The target is the methylated-DNA-[protein]-cysteine S-methyltransferase DNA binding domain-containing protein from Actinomycetota.

Target sequence: MKKPPPSPRSDDRRFHDLVAVLLSVPEGTVVTYGDVARDAGHPRQSRLVGRVLSQWSEDLDLPWWRVVNASGRLVPGHEVEQARLLAAEGVACRDGRVVRGRRGGG

Starting nanobody, numbered sequentially along the chain: EVQLVESGGGLVQAGGSLRLFCAASGFPVSTSSMAWLRQAPGKRREWVADISTDGNITYADSVKDRFTISRDNAKNTVSLQMNSLKPEDTAIYFCARFEFHYIGDDWDDIDVTIYWGQGTQVTVSS

Here is the predicted structure of the unmutated complex.
Amino acid sequence: MKKPPPSPRSDDRRFHDLVAVLLSVPEGTVVTYGDVARDAGHPRQSRLVGRVLSQWSEDLDLPWWRVVNASGRLVPGHEVEQARLLAAEGVACRDGRVVRGRRGGG
Amino acid sequence: EVQLVESGGGLVQAGGSLRLFCAASGFPVSTSSMAWLRQAPGKRREWVADISTDGNITYADSVKDRFTISRDNAKNTVSLQMNSLKPEDTAIYFCARFEFHYIGDDWDDIDVTIYWGQGTQVTVSS
């Protein structure tokens, strides 16, 4: 016997709020999953940010490469692609991590 | 069958106004999570405005105070009133419906089905 599907919640705004913040991240800017959650008004929802990026980046054209974890680590399994996209925006990466002070220091 | 059909796009001079419509079939807009997004040539998609299932509305900073999203339950449409238009508002505008599904009791176990319209072109000349 199949459970009835749940009704939409009145606070389904998390998805909209997270997507709006993600689409607003400018070129050349790097943010953490926690930054996105906080800026969206849902500071405890950093795991949902990761889920949104993993599941809906293609459908919504999300700038997923601009998002890193709290230590600056790139997305596991996608580090080369992410680093290339970031480099095209003037953001330096080393050893699978965004580096501060090494980009453009010339 | 869920369908979204945008209309009302066109050519307008800067400072002008335009009203977009999204005609929905297969579901009631009155209780649906809906959004307008746009994409300019050579640019990435932008979130413009949304209305959640409970009626809460959010606008992108770039359109705040110039654009108004609303629902017309009698016509089953969502509209976007666009005032004080600027050349940077030139884009294809898409209507989208978001259908939320929860897997179990955890609100973080959410799945989303996204339905898209075909888009309507808005061109703002200077």

All structures and binding outcomes here are computed predictions, not measurements.

## Mutant 1: T53S and W107P

The binder's T53, in CDR2, rests against target P8 and hydrogen-bonds to D12. W107, in CDR3, lies against target D11 and bonds through its backbone to R14. Shortening the first and turning the second into proline is predicted to be neutral, so the starting design remains the incumbent, the best so far and the parent of the next mutant.

S53 shifts to target D11, P107 keeps the backbone bond, and binder D106 gains a salt bridge to target R47. These gains may offset lost packing, including that on target P6 and A20.

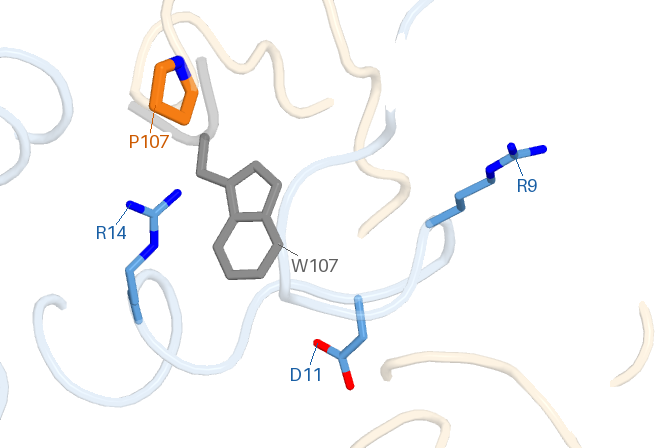
W107P near target R9, D11 and R14, with the old side chain gray, the new one orange and target residues blue. These views use one predicted model apiece and draw its polar contacts as dashes; the text counts only contacts that most of the models share.

## Mutant 2: D108L and I114T

In CDR3, D108 forms a salt bridge with target R14, while I114 nestles against target W56 and L60. With leucine and threonine in their places, predicted affinity decreases. No reliable pose emerges, but losing either a charge pair or hydrophobic surface could account for the drop.

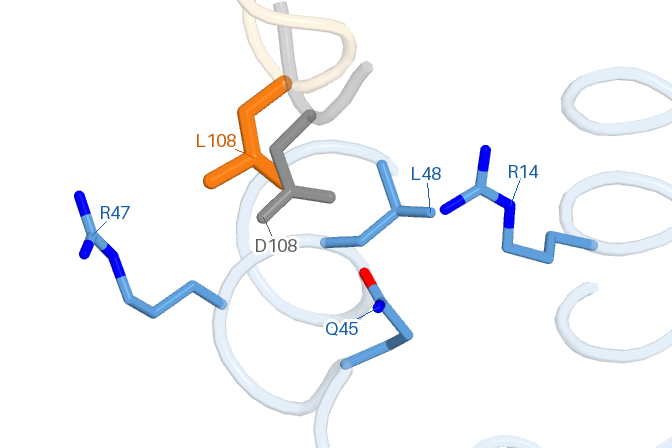
D108L beside target R14, Q45, R47 and L48.

## Mutant 3: S33T and F100W

Both changes add bulk: at S33 in CDR1, which hydrogen-bonds to target H16, and at F100 in CDR3, which sits against target D12 and F15. The modelled interaction gets much weaker, and the binder's placement becomes uncertain. Even conservative changes can fail where space is tight, as it may be here.

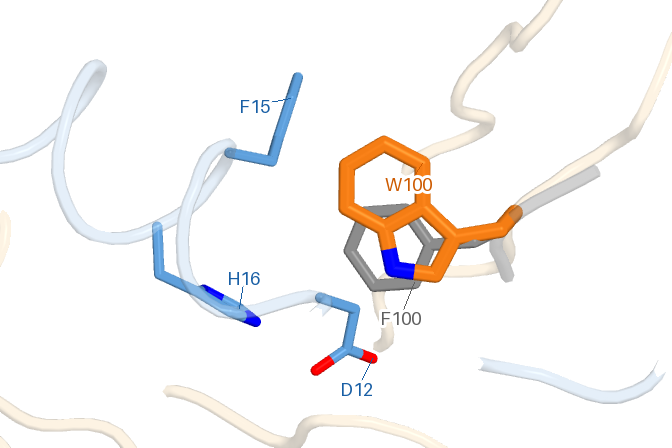
F100W overlaid on the incumbent's pose, near target D12, F15 and H16.

## Mutant 4: F100P and W107G

This mutant strips CDR3 of the F100 ring, which meets target D12 and F15, and the W107 ring, which meets target D11. It is a far poorer predicted binder, with no dependable pose. Besides removing packing surface, rigid proline and flexible glycine may reshape the loop.

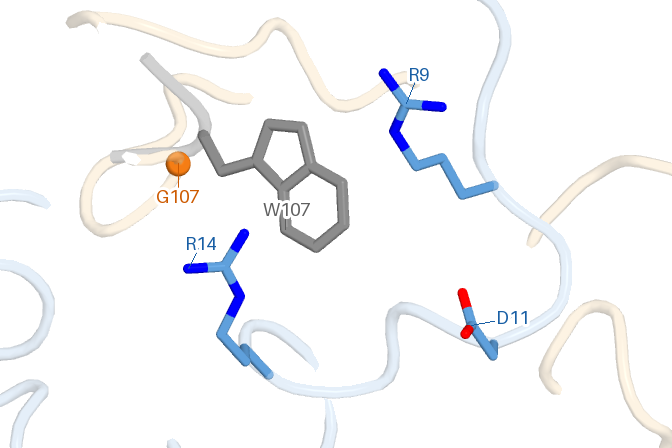
W107G beside target R9, D11 and R14.

## Mutant 5: T53Y and T58E

In CDR2, a large ring replaces T53, which contacts target P8 and D12, and an acid replaces T58, which hydrogen-bonds to target R13. The pair is predicted to be deleterious. The new contacts are unresolved; tyrosine may crowd its neighbors, and an acid near an arginine does not guarantee a salt bridge.

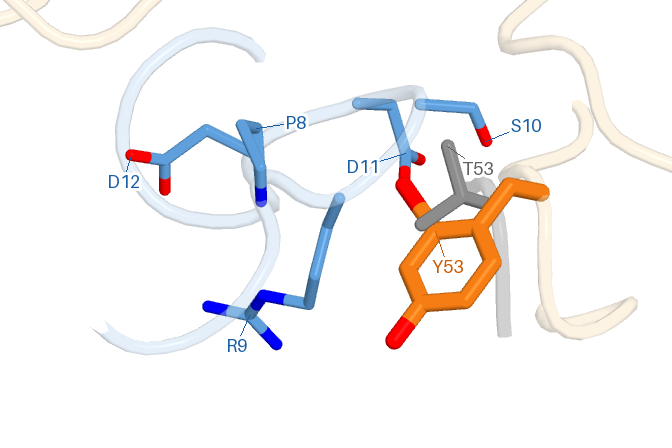
T53Y alongside target residues P8 through D12.

## Mutant 6: I110K and V112W

The binder's I110 and V112 make backbone hydrogen bonds to target R51 and W56, respectively, and V112 also fits against target F15 and W56. Predicted affinity decreases sharply with lysine and tryptophan there. Although the pose is uncertain, lysine could repel target R51, and tryptophan may overfill the valine's space.

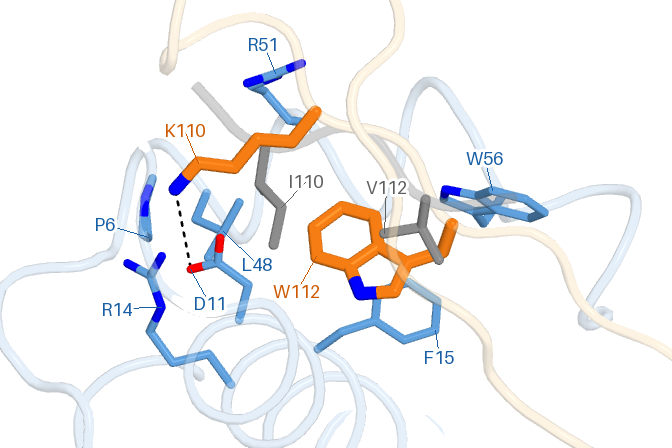
I110K and V112W near target F15, L48, R51 and W56.

## Mutant 7: F98S and W107K

F98, at the base of CDR3, presses against target F15 and H16, while binder W107 touches target D11. Making both polar is predicted to be very harmful. The complex cannot be placed reliably, but serine probably leaves the target's rings poorly covered.

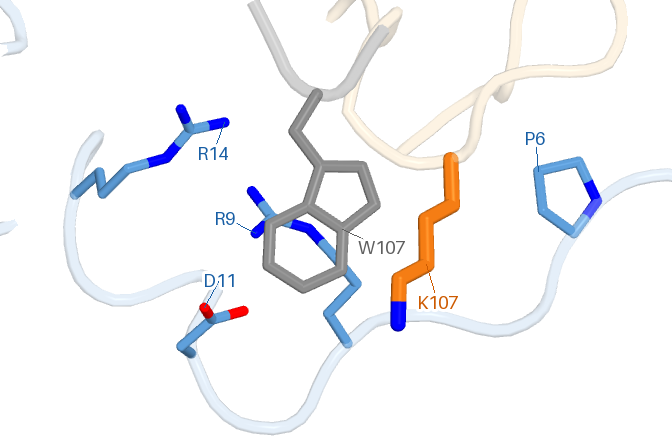
W107K overlaid on the incumbent's pose, near target R9, D11 and R14.

## Mutant 8: W107R and I110E

Charges replace binder W107, which contacts target D11 and R14, and I110, whose backbone bonds to target R51. The modelled interaction gets far weaker, leaving no trustworthy contacts to inspect. Backbone bonds depend on loop shape, which these charged side chains might disturb.

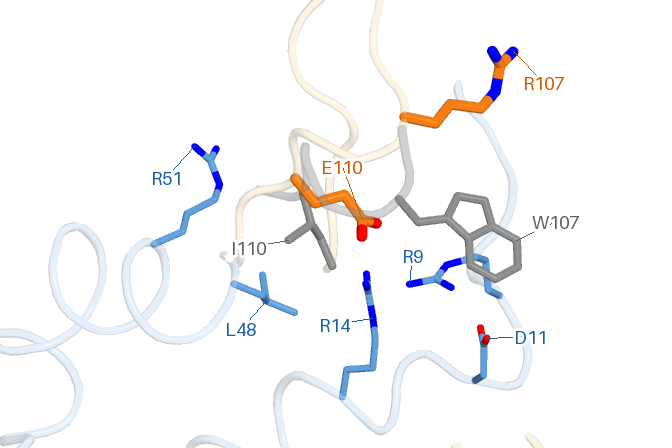
W107R and I110E overlaid on the incumbent's pose, near target D11, R14, L48 and R51.

## Mutant 9: D50N and D111I

D50, in CDR2, forms a salt bridge with target R13 and lies against H16, whereas D111, in CDR3, only grazes target W56. Removing both charges gives a much poorer predicted binder with an unsettled pose. Asparagine has nearly the shape of aspartate but cannot form a salt bridge, one plausible cause.

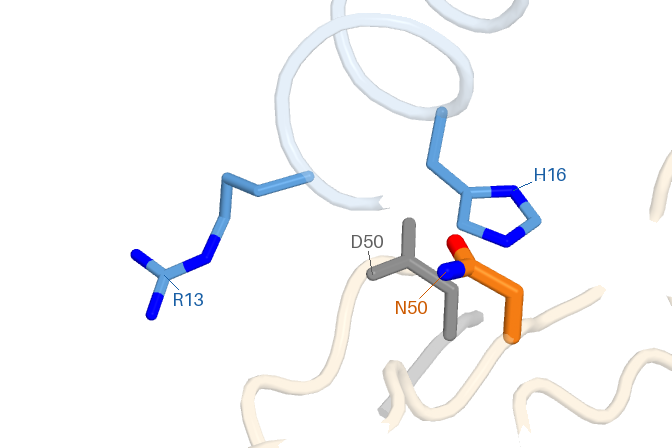
D50N beside target R13 and H16.

## Mutant 10: D54S and D111I

D111I recurs, at the fringe of target W56, now with a change at D54, a CDR2 residue lacking a steady partner. This combination is predicted to be harmless, though it does not displace the incumbent.

S54 hydrogen-bonds to target D11, contacts around target D12 rearrange, and I111 stays peripheral. Since D111I is tolerated here, D50N is the likelier cause of the previous mutant's decline.

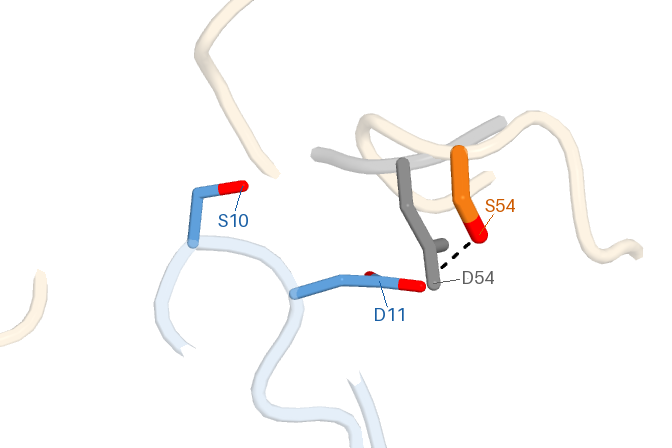
D54S beside target S10 and D11.

## Mutant 11: T58D and F100N

Aspartate replaces binder T58, a hydrogen-bond partner of target R13, and a small amide replaces the F100 ring beside target D12 and F15. Predicted affinity decreases steeply, and no clear pose remains. Tryptophan, proline and asparagine at position 100 all accompany large losses, suggesting a preference for phenylalanine, although none is tested alone.

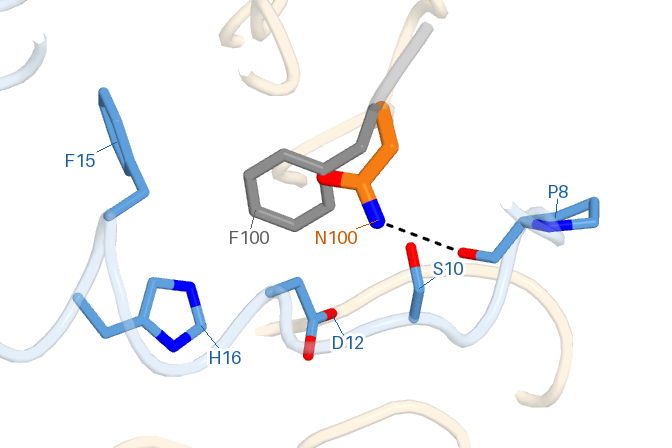
F100N near target D12, F15 and H16.

## Mutant 12: T58Q and V112K

Longer polar side chains replace binder T58, next to target R13, and V112, against target F15 and W56. Together they are predicted to be strongly deleterious. The geometry is uncertain, but burying a lysine where compact, nonpolar valine sits would probably be costly.

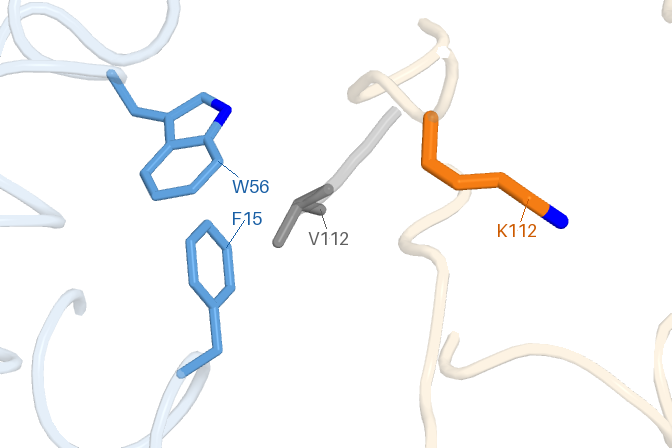
V112K overlaid on the incumbent's pose, beside target F15 and W56.

## Mutant 13: F98D and V112W

The binder's F98 and V112 both touch target F15, with the former also reaching H16 and the latter W56. With an acid and a bulky ring substituted, the modelled interaction gets much weaker. No convincing pose forms, perhaps because this aromatic patch accepts neither charge nor extra volume.

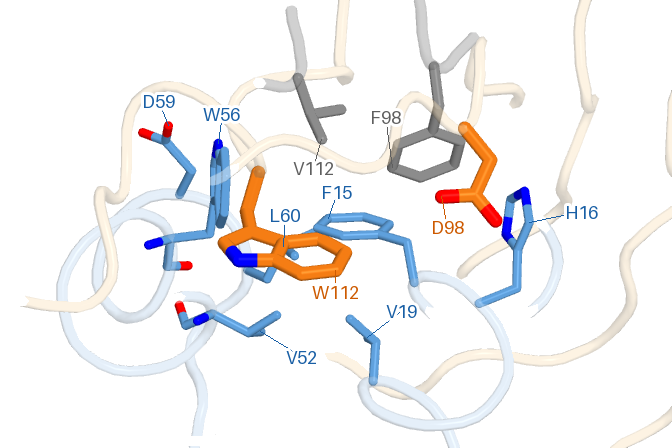
F98D and V112W overlaid on the incumbent's pose, near target F15, H16 and W56.

## Mutant 14: T58K and W107P

Lysine replaces binder T58, which hydrogen-bonds to target R13, and proline again removes the W107 ring from target D11. Predicted affinity increases greatly, and this mutant becomes the incumbent.

K58 lies along target R13 and forms a salt bridge with target D17, which apparently outweighs having like charges close together. P107 retains the backbone bond to target R14. Because W107P brings no gain in mutant 1, lysine is the likelier contributor. Target D17 might also disfavor the acids tried earlier at position 58.

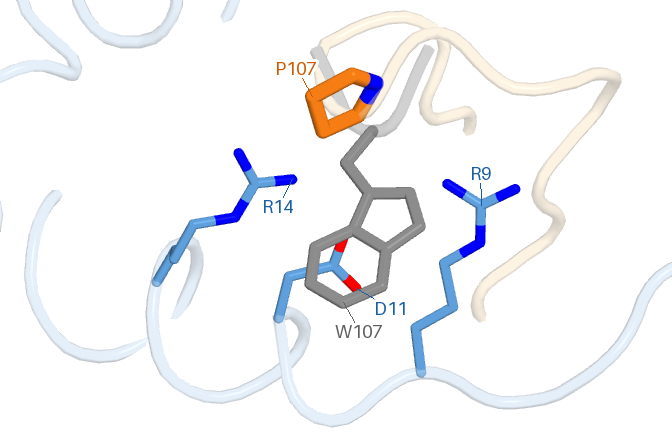
W107P beside target R9, D11 and R14.

## Mutant 15: S52Y and I110L

In the new incumbent, S52 in CDR2 only brushes target D12 and R13, while I110 touches target L48 and bonds to R51. Tyrosine and leucine at these sites are predicted to be very harmful.

Y52 spreads over target D11, R13 and H16, and L110 adds contact with target D12 and F15. However, binder D50 loses its salt bridge to R13 and its contact with H16. Tyrosine may be displacing interactions worth more than those it adds.

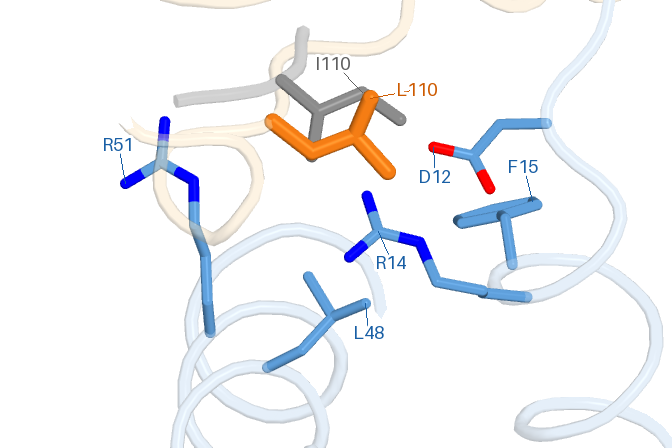
I110L near target D12, F15, L48 and R51.

## Mutant 16: N56S and P107W

The binder's N56, in CDR2, and P107 make backbone hydrogen bonds to target R13 and R14, respectively. Shortening the first and restoring tryptophan at the second yields a better predicted binder, and both changes are carried forward.

S56 keeps the backbone bond and adds a side-chain bond to R13. Binder S52 now also bonds to R13, and S33 to target D12. W107 settles against target P6, giving up the R14 bond. The richer polar network, the restored ring or both may explain the gain.

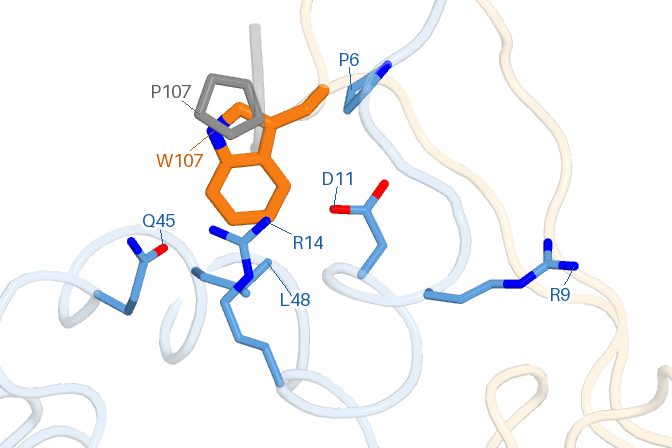
P107W near target P6, D11 and R14.

## Mutant 17: S33Y and S52H

Rings replace two binder serines: S33, bonded to target D12 and H16, and S52, bonded to target R13. The modelled interaction gets far weaker. Y33 makes only glancing contact, H52 touches D12 and R13 without the hydrogen bond, and framework W47 slips off target A20 and L23. These sites appear to need small side chains.

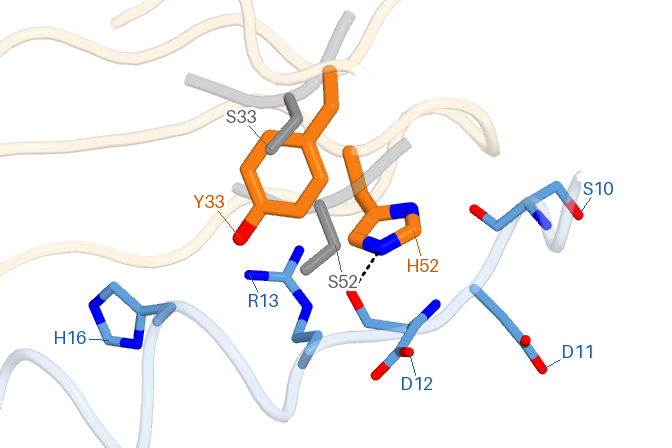
S33Y and S52H near target D12, R13 and H16.

## Mutant 18: D54S and W107P

The binder's D54 has no lasting target contact, and W107 leans on target P6. Each change has appeared in a neutral pair, but here predicted affinity decreases.

S54 finds no partner. P107 regains the backbone bond to target R14, while binder S33 loses its bond to target D12, and S52 and the S56 backbone lose theirs to R13. This hints that the effect of position 107 depends on the surrounding sequence.

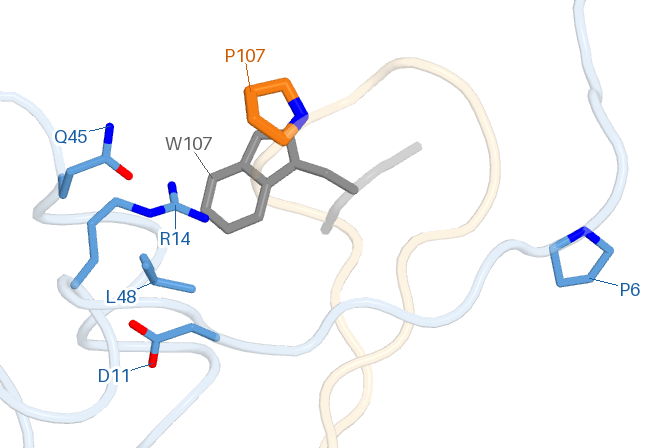
W107P near target P6, D11 and R14.

## Mutant 19: K58Y and W107P

Tyrosine replaces binder K58, the salt-bridge partner of target D17, as proline replaces W107 beside target P6. The result is a far poorer predicted binder. Y58 makes no steady contact, P107 bonds to target R14, and the pose shifts. The drop exceeds that of mutant 18, which shares W107P, suggesting that the lost lysine matters.

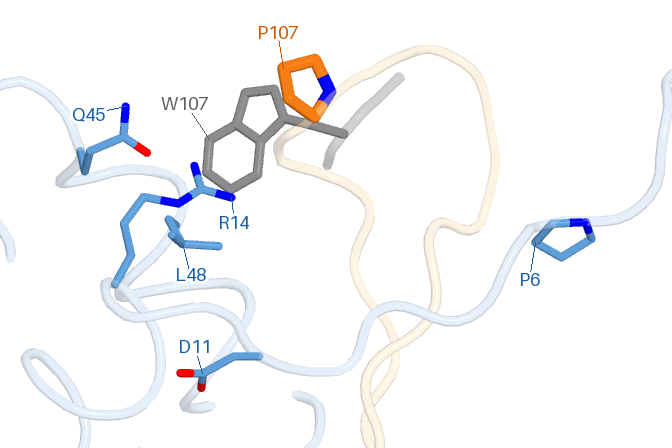
W107P with target P6, R14, Q45 and L48.

## The best design

Mutant 16 is the best overall and a far better predicted binder than the start. It carries N56S and T58K, with position 107 back to tryptophan, and its interface is modelled with confidence.

Final sequence: EVQLVESGGGLVQAGGSLRLFCAASGFPVSTSSMAWLRQAPGKRREWVADISTDGSIKYADSVKDRFTISRDNAKNTVSLQMNSLKPEDTAIYFCARFEFHYIGDDWDDIDVTIYWGQGTQVTVSS

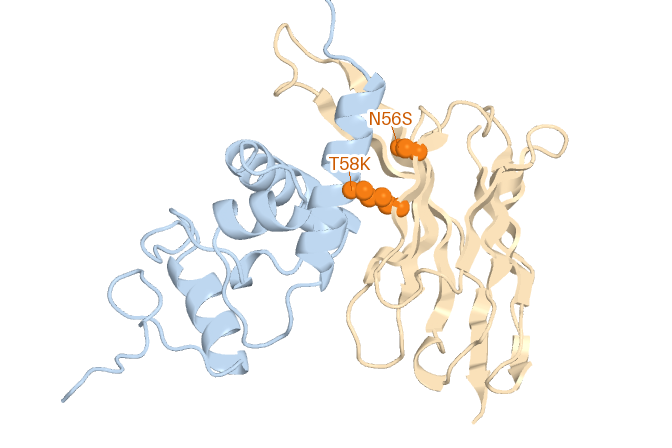
The final complex, with the target pale blue, the binder pale orange and the changed side chains, S56 and K58, as orange spheres.

## What this target wants from a binder

The predictions favor a polar network around target D12, R13, H16 and D17. On the binder, that means an acid at 50 for R13, a lysine at 58 to reach D17, and small hydroxyl-bearing residues at 33, 52 and 56.

They also favor closely fitted hydrophobic side chains: phenylalanines at 98 and 100 against target F15, compact valine at 112 against F15 and W56, and isoleucine at 114 against W56 and L60. Isoleucine is retained at 110, and tryptophan appears preferable to proline at 107 in the final sequence. The binder's framework contributes too, though it is never varied: W47 covers target H16, V19, A20 and L23, W116 meets L60, and R44 pairs with D61.

Because the changes come in pairs, individual preferences remain inferences. The predictions argue against bulk at binder positions 33, 52 and 112, charge at 98, 110 or 112, replacing either phenylalanine, and giving up the salt bridges at 50 and 58.